# Side-chain replacements in a MinD minibinder

The target is septum site-determining protein MinD.

Target sequence: MKEVIVVASGKGGVGKTFFTANMGAKLAQKGFSVVLIDLNIGLRSLDIYLGMENRVVYDISDVTSGTCRLKQALIKDRRLNKLYLMSAPQNKSKADISPEQLTELCNELKETFDYIIIDAPSGLEKGFTLAATPADKAVIITVPEYAAIRDADMLDQVLDGMGIENKSVVVNKIMPELYGKGIVPDPLEISDSLRSPISGLIPYDLNINISANMGVPIVLAKGNYIEKNISNIVESIIR

Starting binder: SLLEEAKKHPKSFVGRYLQKFMDVVKEMSGLSNDFKRDIFLHVADGVSDDSEDDRQKKELLRAYAETFR

Folding the sequences together gives this model.
Amino acid sequence: MKEVIVVASGKGGVGKTFFTANMGAKLAQKGFSVVLIDLNIGLRSLDIYLGMENRVVYDISDVTSGTCRLKQALIKDRRLNKLYLMSAPQNKSKADISPEQLTELCNELKETFDYIIIDAPSGLEKGFTLAATPADKAVIITVPEYAAIRDADMLDQVLDGMGIENKSVVVNKIMPELYGKGIVPDPLEISDSLRSPISGLIPYDLNINISANMGVPIVLAKGNYIEKNISNIVESIIR
Amino acid sequence: SLLEEAKKHPKSFVGRYLQKFMDVVKEMSGLSNDFKRDIFLHVADGVSDDSEDDRQKKELLRAYAETFR
């Protein structure tokens, strides 16, 4: 019932943080209690996607170091009663979080939250493996580019090695006009190239960038197809 | 039609090919019919005409695209 979900990508710029913010917002709209944890240390951004950037006082490193109590680092969304953020440290020199500390934090959060969603740093390095340590489920965000799909498959293999078997892939920035020309892999090629199931396809759309800059998750806007598309993807991910 | 025959014979080559696309399309349920149609038509344009199997794949993709109007 209570789940830790890591959202990961093999490279930056694929829409990982956009998806994290919108998945959290959507689950909260459905009545679940949700905390989003930003582990992009030194590159804090989830607060911006949620319109909370001027409300961050304590971050996750303050909790793990004992500088504050857990609840003091939780920022409640003003639009969604059950959505909370725990933001990343802006200072890399103070972000020494152990896997044991993160796991214990997630266990404590499970006492009050239905979903704990971790926005992992991009890539395959120690930041990603830390973020994945407590995860029950993983969502891999990628784009329809041959190199990005290879990176997504490599992420999937690392997650397998960590014992995370429940994984799905979301392919962002779909542009149908590029298919059939040998320029990008199409959805069937992508499906054939990946070991984990595709849970969704997200079109390239400038309104996604606009929602991020405005600090309003697009699932809160009354946009018909993008909101509905993301809602269906989230339902597929949680079953 | 080829589409209807593929549905009747799900274990055939074209039937399995259709099933792969239907599995992907369920994740597209929130997308517009125009967007879904564009996906299948552009993919179809990229399928070769070199073998009977490829010609059937191309025809199947185009037939399925028409179901989205």

All structures here are modelled, and every effect on binding is a prediction, not a measurement.

## p.Leu31Ile + p.Asp38Leu

Problem: True or false: this mutant is predicted to bind less tightly than the starting binder, our baseline.

Solution: True, far less tightly. In the baseline, binder loop residue Leu31 rests against target Pro203 and Asn229, and Asp38 in helix 3 meets target Pro176. The mutant cannot be placed reliably, so contacts cannot explain the loss.

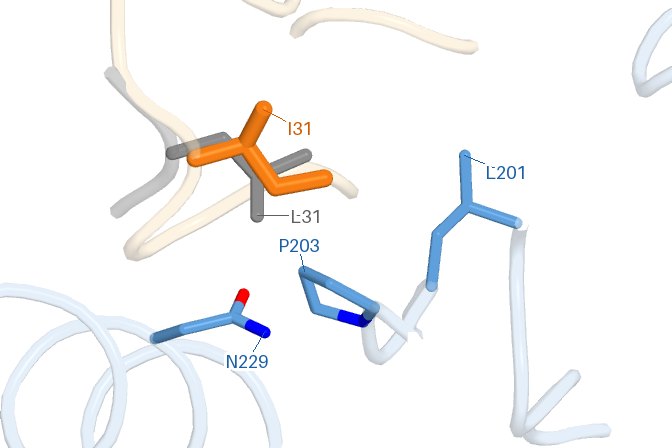
Binder p.Leu31Ile overlaid on the baseline pose, with the old side chain gray, the new orange, and target Leu201, Pro203 and Asn229 blue. The close-ups each come from a single predicted structure, whose polar contacts are dashed; the text goes by what most predictions agree on, which may be fewer bonds.

## p.His9Asn + p.Val43Ile

Problem: Does this pair cost any predicted binding?

Solution: No, it gains predicted binding and becomes the baseline. In helix 3, Ile43 keeps valine's contacts with target Tyr179 and Asp186 and also reaches Leu188. Its extra carbon plausibly improves hydrophobic packing. Loop position 9 makes no lasting target contact either way, though it may contribute indirectly.

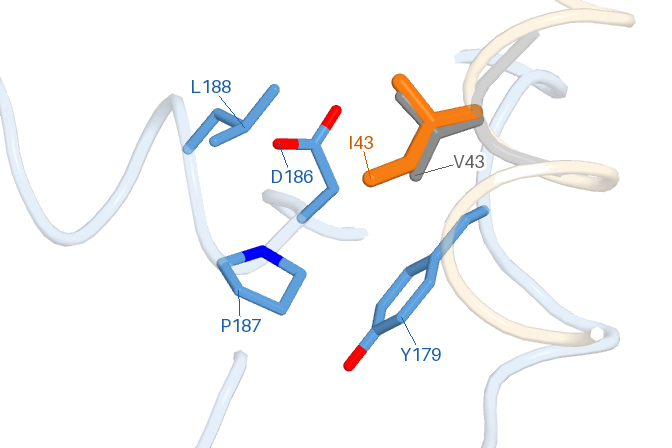
Binder p.Val43Ile beside target Tyr179, Asp186 and Leu188.

## p.Phe21Val + p.Ile43Asn

Problem: True or false: these replacements change modelled binding very little.

Solution: False; modelled binding deteriorates sharply, and no dependable pose emerges. Binder Phe21 in helix 2 and Ile43 both lean on target Leu188 in the baseline. Shrinking one and making the other polar probably strips that leucine of nonpolar partners.

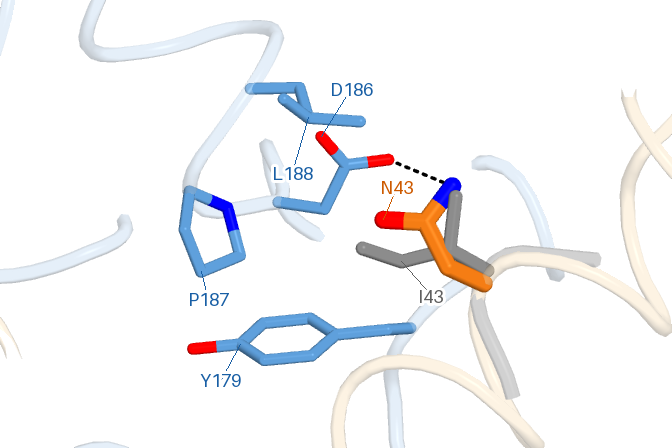
Binder p.Ile43Asn with target Tyr179, Asp186 and Leu188.

## p.Glu27Phe + p.Leu31Val

Problem: Would this pair likely compromise the binder's predicted hold?

Solution: Unlikely; the predicted hold stays about the same, and the baseline stands. In helix 2, Glu27 touches target Ile198 and Ser199 and hydrogen-bonds to Ser236. Phe27 trades that bond for contact with target Gly200 and Leu201, including a backbone-to-backbone hydrogen bond with the latter. Val31 keeps leucine's partners. Losses elsewhere, such as Ile43 leaving target Tyr179, may offset the gains.

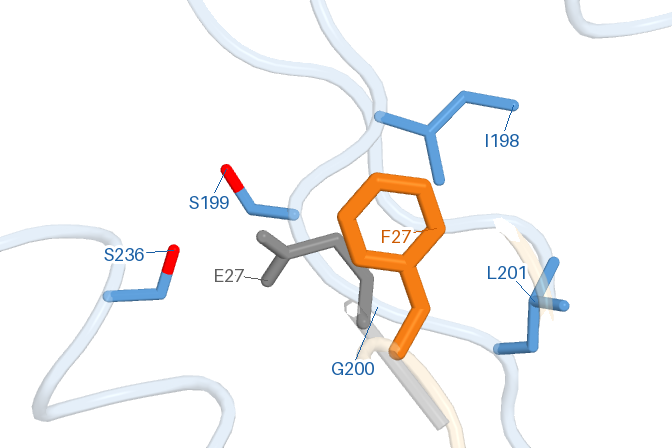
Binder p.Glu27Phe near target Ile198, Leu201 and Ser236.

## p.Glu27Ala + p.Asp38Ser

Problem: True or false: this mutant is expected to bind less tightly than the baseline.

Solution: False; it is expected to bind far more tightly, and both replacements carry forward. Ala27 gives up the bond to target Ser236, adds Gly200 and pairs its backbone with Leu201. Ser38, like aspartate, only grazes target Pro176. Phe27 makes the same backbone bond without a net gain, so alanine's small size or the removal of Asp38's charge may also matter.

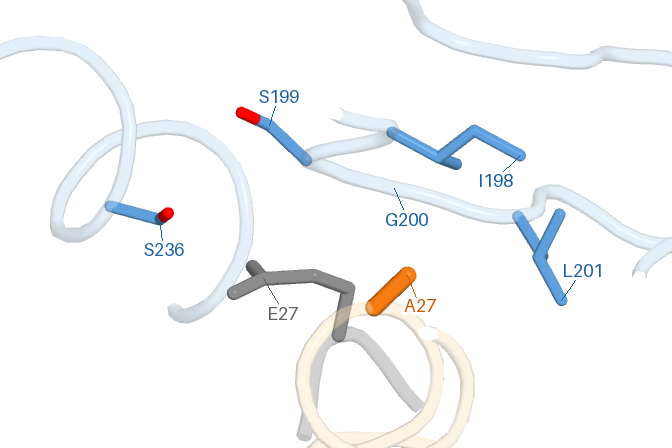
Binder p.Glu27Ala near target Ile198, Gly200 and Leu201.

## p.Ala27Tyr + p.Leu61Ile

Problem: Do these replacements cost any computed affinity?

Solution: Yes, much computed affinity is lost. Tyr27 retains only target Ile198, forfeiting the backbone bond to Leu201. In helix 4, position 61 loses its faint contact with target Leu188. Since phenylalanine fits at 27 in an earlier mutant, bulk alone seems an incomplete explanation; tyrosine's hydroxyl or Ile61 may contribute.

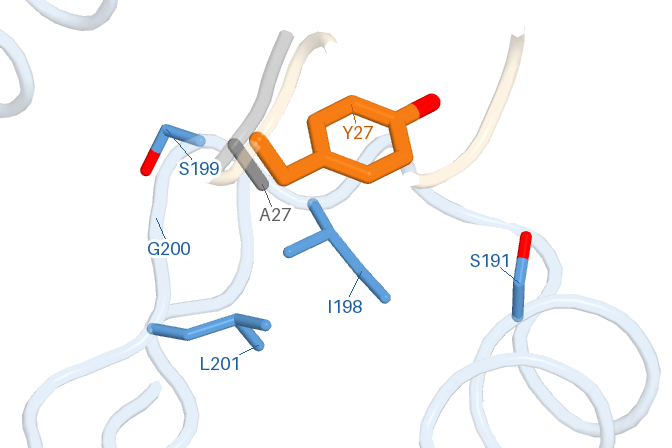
Binder p.Ala27Tyr with target Ser191, Ile198 and Leu201.

## p.Lys20Arg + p.Leu31Val

Problem: True or false: this pair barely changes predicted binding.

Solution: True, and the baseline stays. Arg20 in helix 2 preserves lysine's salt bridge to target Asp192, while adding contact with Leu188 and a hydrogen bond to its backbone. Val31 keeps target Pro203 and Asn229 and adds Tyr225. Both replacements conserve side-chain character, which may matter more than the extra contacts.

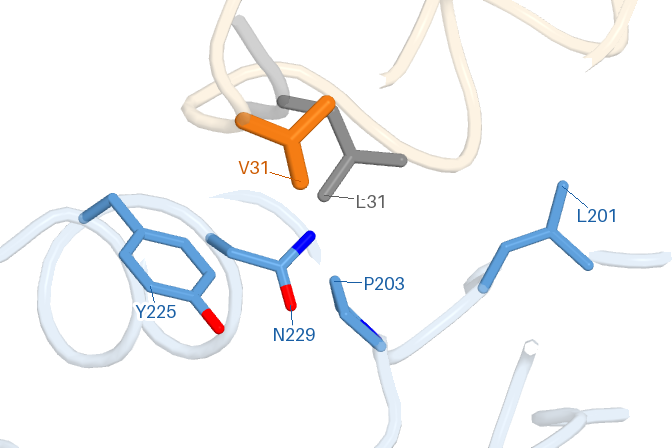
Binder p.Leu31Val beside target Pro203, Tyr225 and Asn229.

## p.Gly30Leu + p.Asp45Tyr

Problem: Would these replacements likely loosen the modelled grip?

Solution: Yes, the modelled grip weakens greatly. Binder loop residue Gly30 skims target Tyr225, Lys228, Asn229 and Asn232, whereas Leu30 presses on target Lys228 and Asn232. Position 45 in helix 3 only brushes target Gly180 in either form. The loop may need glycine's compactness or backbone freedom, though this pair does not isolate it.

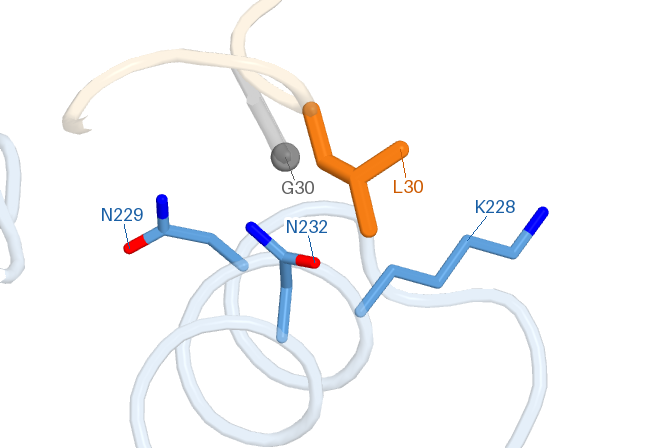
Binder p.Gly30Leu facing target Lys228, Asn229 and Asn232.

## p.Lys20Arg + p.Gly30Gln

Problem: True or false: this mutant has weaker predicted binding than the baseline.

Solution: True, by a wide margin. Arg20 keeps the salt bridge to target Asp192, and Gln30 lies against target Lys228, Asn229 and Asn232. Because Arg20 is tolerated alongside Val31, losing glycine is the likelier cause, despite glutamine's fuller contact.

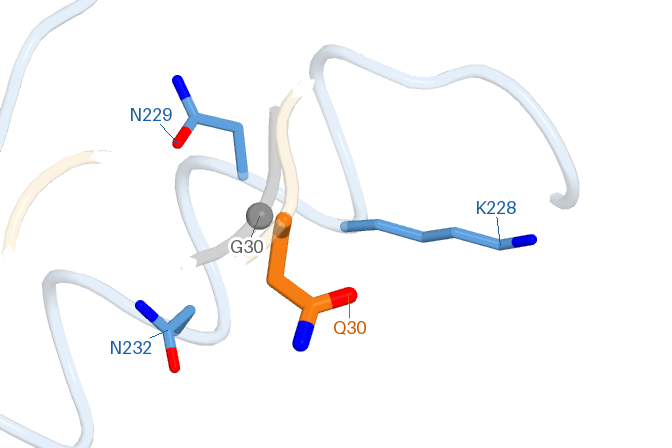
Binder p.Gly30Gln facing target Lys228, Asn229 and Asn232.

## p.Met28Arg + p.Phe35Val

Problem: Is there a cost in expected binding?

Solution: Yes, expected binding falls steeply, and the binder's placement becomes uncertain. In the baseline, Met28 in helix 2 covers target Leu201, while Phe35 in helix 3 spans target Ile174, Pro176 and Pro203. A charged arginine and a short valine are plausibly poor matches for this nonpolar surface.

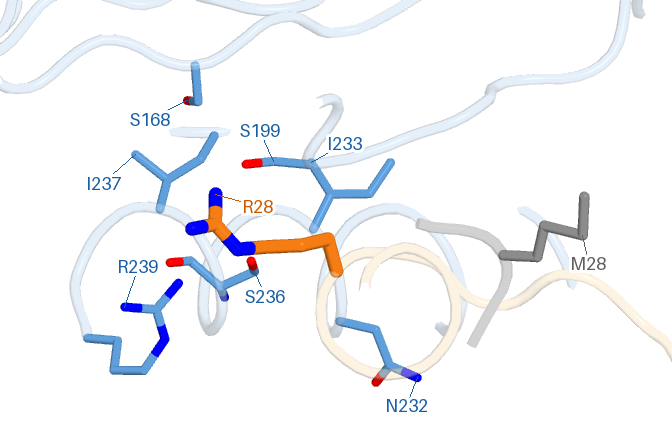
Binder p.Met28Arg overlaid on the baseline pose, near target Ser199, Ile233 and Ser236.

## p.Val24Asp + p.Leu31Ala

Problem: True or false: this pair leaves computed binding nearly unchanged.

Solution: False; computed binding is much weaker, and the pose shifts. Val24 in helix 2 sits on target Pro187 and Leu188, but Asp24 meets target Met214 instead. Ala31 leaves target Pro203 and Asn229 and just reaches Asn207. Putting charge against a hydrophobic patch while trimming a loop contact may destabilize the original arrangement.

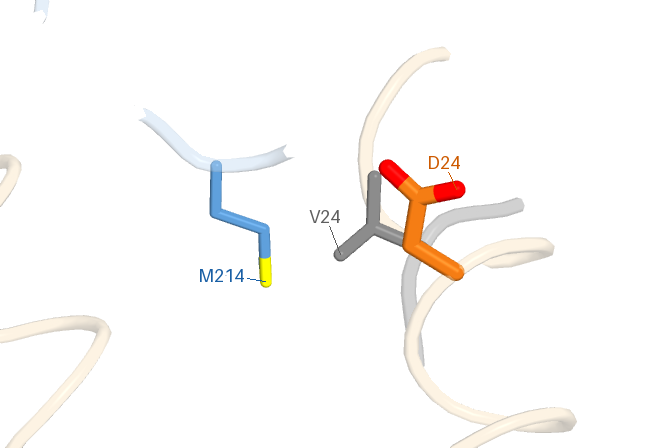
Binder p.Val24Asp near target Met214, with the baseline binder overlaid on the new pose.

## p.Ser38Ala + p.Ile43Thr

Problem: Would this pair likely compromise the predicted hold?

Solution: Yes, severely. Ala38 settles more fully on target Pro176, but Thr43 loses target Tyr179 and Leu188, keeping only Asp186. Binder Ser29 also loses its hydrogen bond to target Asn232. Together with the valine and asparagine results, this suggests that position 43 benefits from isoleucine's nonpolar reach.

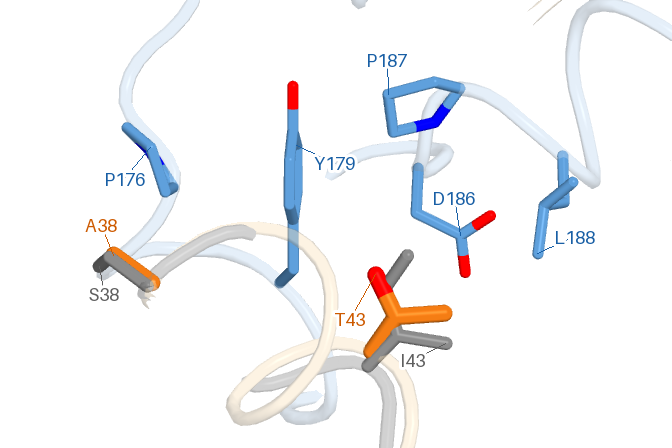
Binder p.Ser38Ala + p.Ile43Thr with target Pro176, Tyr179, Asp186 and Leu188.

## p.Gly30Ser + p.Asp45Glu

Problem: True or false: this mutant is modelled to bind less tightly than the baseline.

Solution: True, much less tightly. Ser30 touches target Asn229 and Asn232 and hydrogen-bonds to the former, while binder Leu31 loses contact with that same Asn229. Glu45 remains at the fringe of target Gly180. Even a small side chain at 30 may disturb the loop more than a hydrogen bond repays.

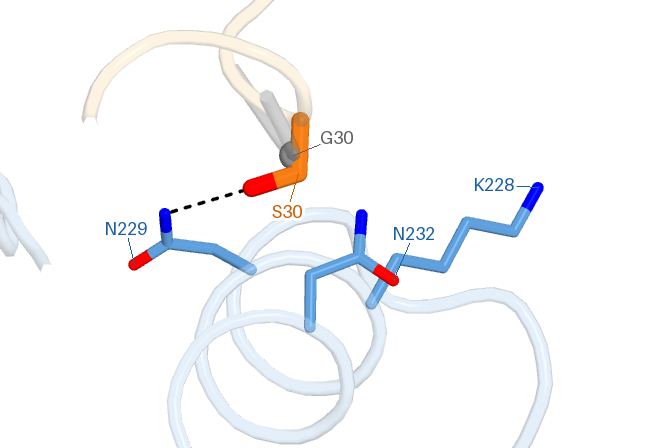
Binder p.Gly30Ser beside target Lys228, Asn229 and Asn232.

## p.Ser29Ala + p.Phe35Asp

Problem: Do these replacements sacrifice any predicted affinity?

Solution: Yes, predicted affinity drops. In the loop, Ala29 lacks serine's hydroxyl and loses the hydrogen bond to target Asn232. Asp35 abandons target Ile174 and Pro176 and only skirts Pro203 and Tyr225. A short carboxylate probably cannot substitute for the aromatic ring, though either replacement could contribute.

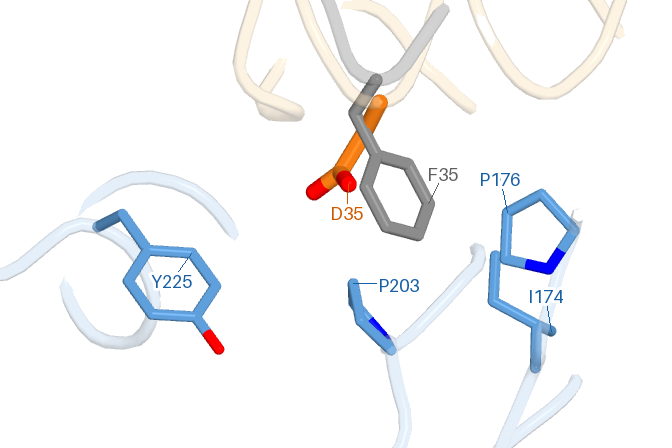
Binder p.Phe35Asp with target Ile174, Pro176, Pro203 and Tyr225.

## p.Gly30Thr + p.His42Glu

Problem: True or false: this pair has little effect on expected binding.

Solution: False; expected binding deteriorates greatly, with no trustworthy pose to inspect. In the baseline, His42 in helix 3 nestles against target Pro176, Glu177 and Tyr179. Glutamate there might repel target Glu177, but the loss of binder Gly30 could also account for the result.

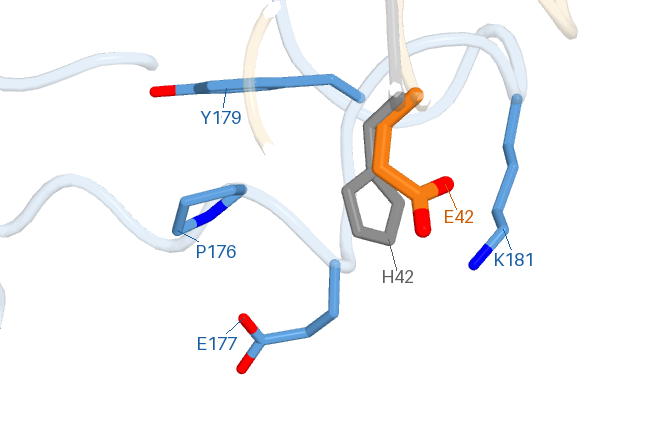
Binder p.His42Glu near target Pro176, Glu177 and Tyr179.

## p.Ser29Gln + p.Leu31Val

Problem: Would these replacements likely weaken the computed hold?

Solution: Unlikely; the computed hold tightens, and this mutant becomes the baseline. Where Ser29 offers target Asn232 a hydrogen bond, Gln29 provides both packing and a backbone hydrogen bond. Val31 retains target Pro203 and Asn229. Elsewhere, binder Tyr17 gains contact with target Leu188 as Val24 loses it. Val31 appears in two neutral mutants, so glutamine's longer side chain plausibly helps, although it is never tested alone.

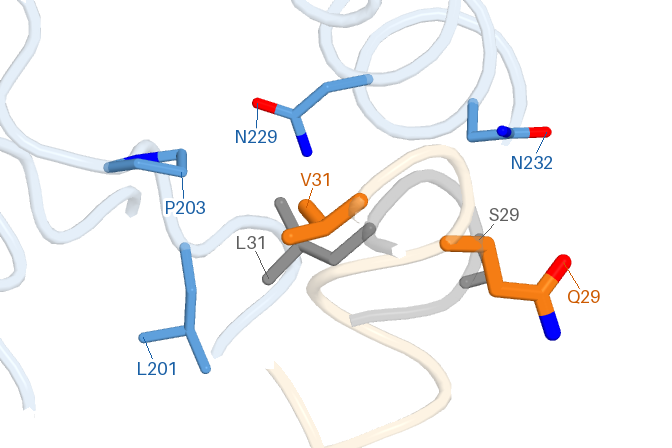
Binder p.Ser29Gln + p.Leu31Val beside target Pro203, Asn229 and Asn232.

## The resulting design

The best design carries p.His9Asn + p.Glu27Ala + p.Ser29Gln + p.Leu31Val + p.Asp38Ser + p.Val43Ile. It is predicted to bind far better than the start, with a confidently modelled interface.

Final binder: SLLEEAKKNPKSFVGRYLQKFMDVVKAMQGVSNDFKRSIFLHIADGVSDDSEDDRQKKELLRAYAETFR

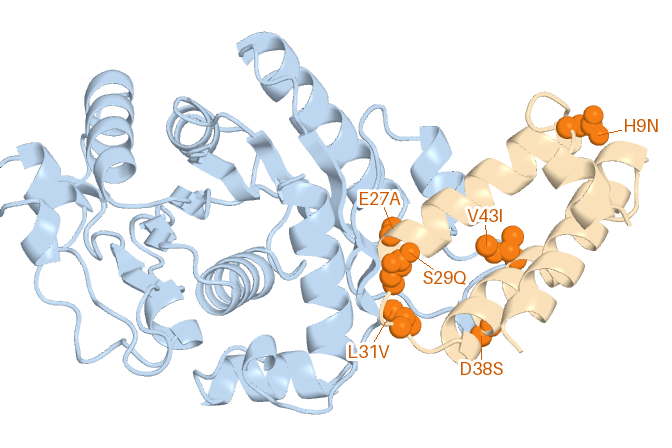
The whole final complex, with MinD pale blue, the binder pale orange and side chains differing from the start as orange spheres.

## What MinD wants from a binder

The predictions favor a largely nonpolar interface: binder Phe21 and Ile43 on target Leu188, binder Val24 and Met28 on target Leu201, and binder Phe35 across target Ile174, Pro176 and Pro203. Binder Ile39 and His42 add packing on target Pro176.

Around this core, they favor alanine at 27, backbone-bonded to target Leu201, together with serine at 38. Lysine or arginine at 20 pairs with target Asp192. The loop fares best with glutamine at 29, glycine at 30 and valine at 31, where leucine also fits.

Because replacements come in pairs, individual preferences remain inferences. The predictions argue against replacing Gly30, putting tyrosine at 27, shrinking either interface phenylalanine, making position 43 polar, or introducing charge at 24, 28 or 35.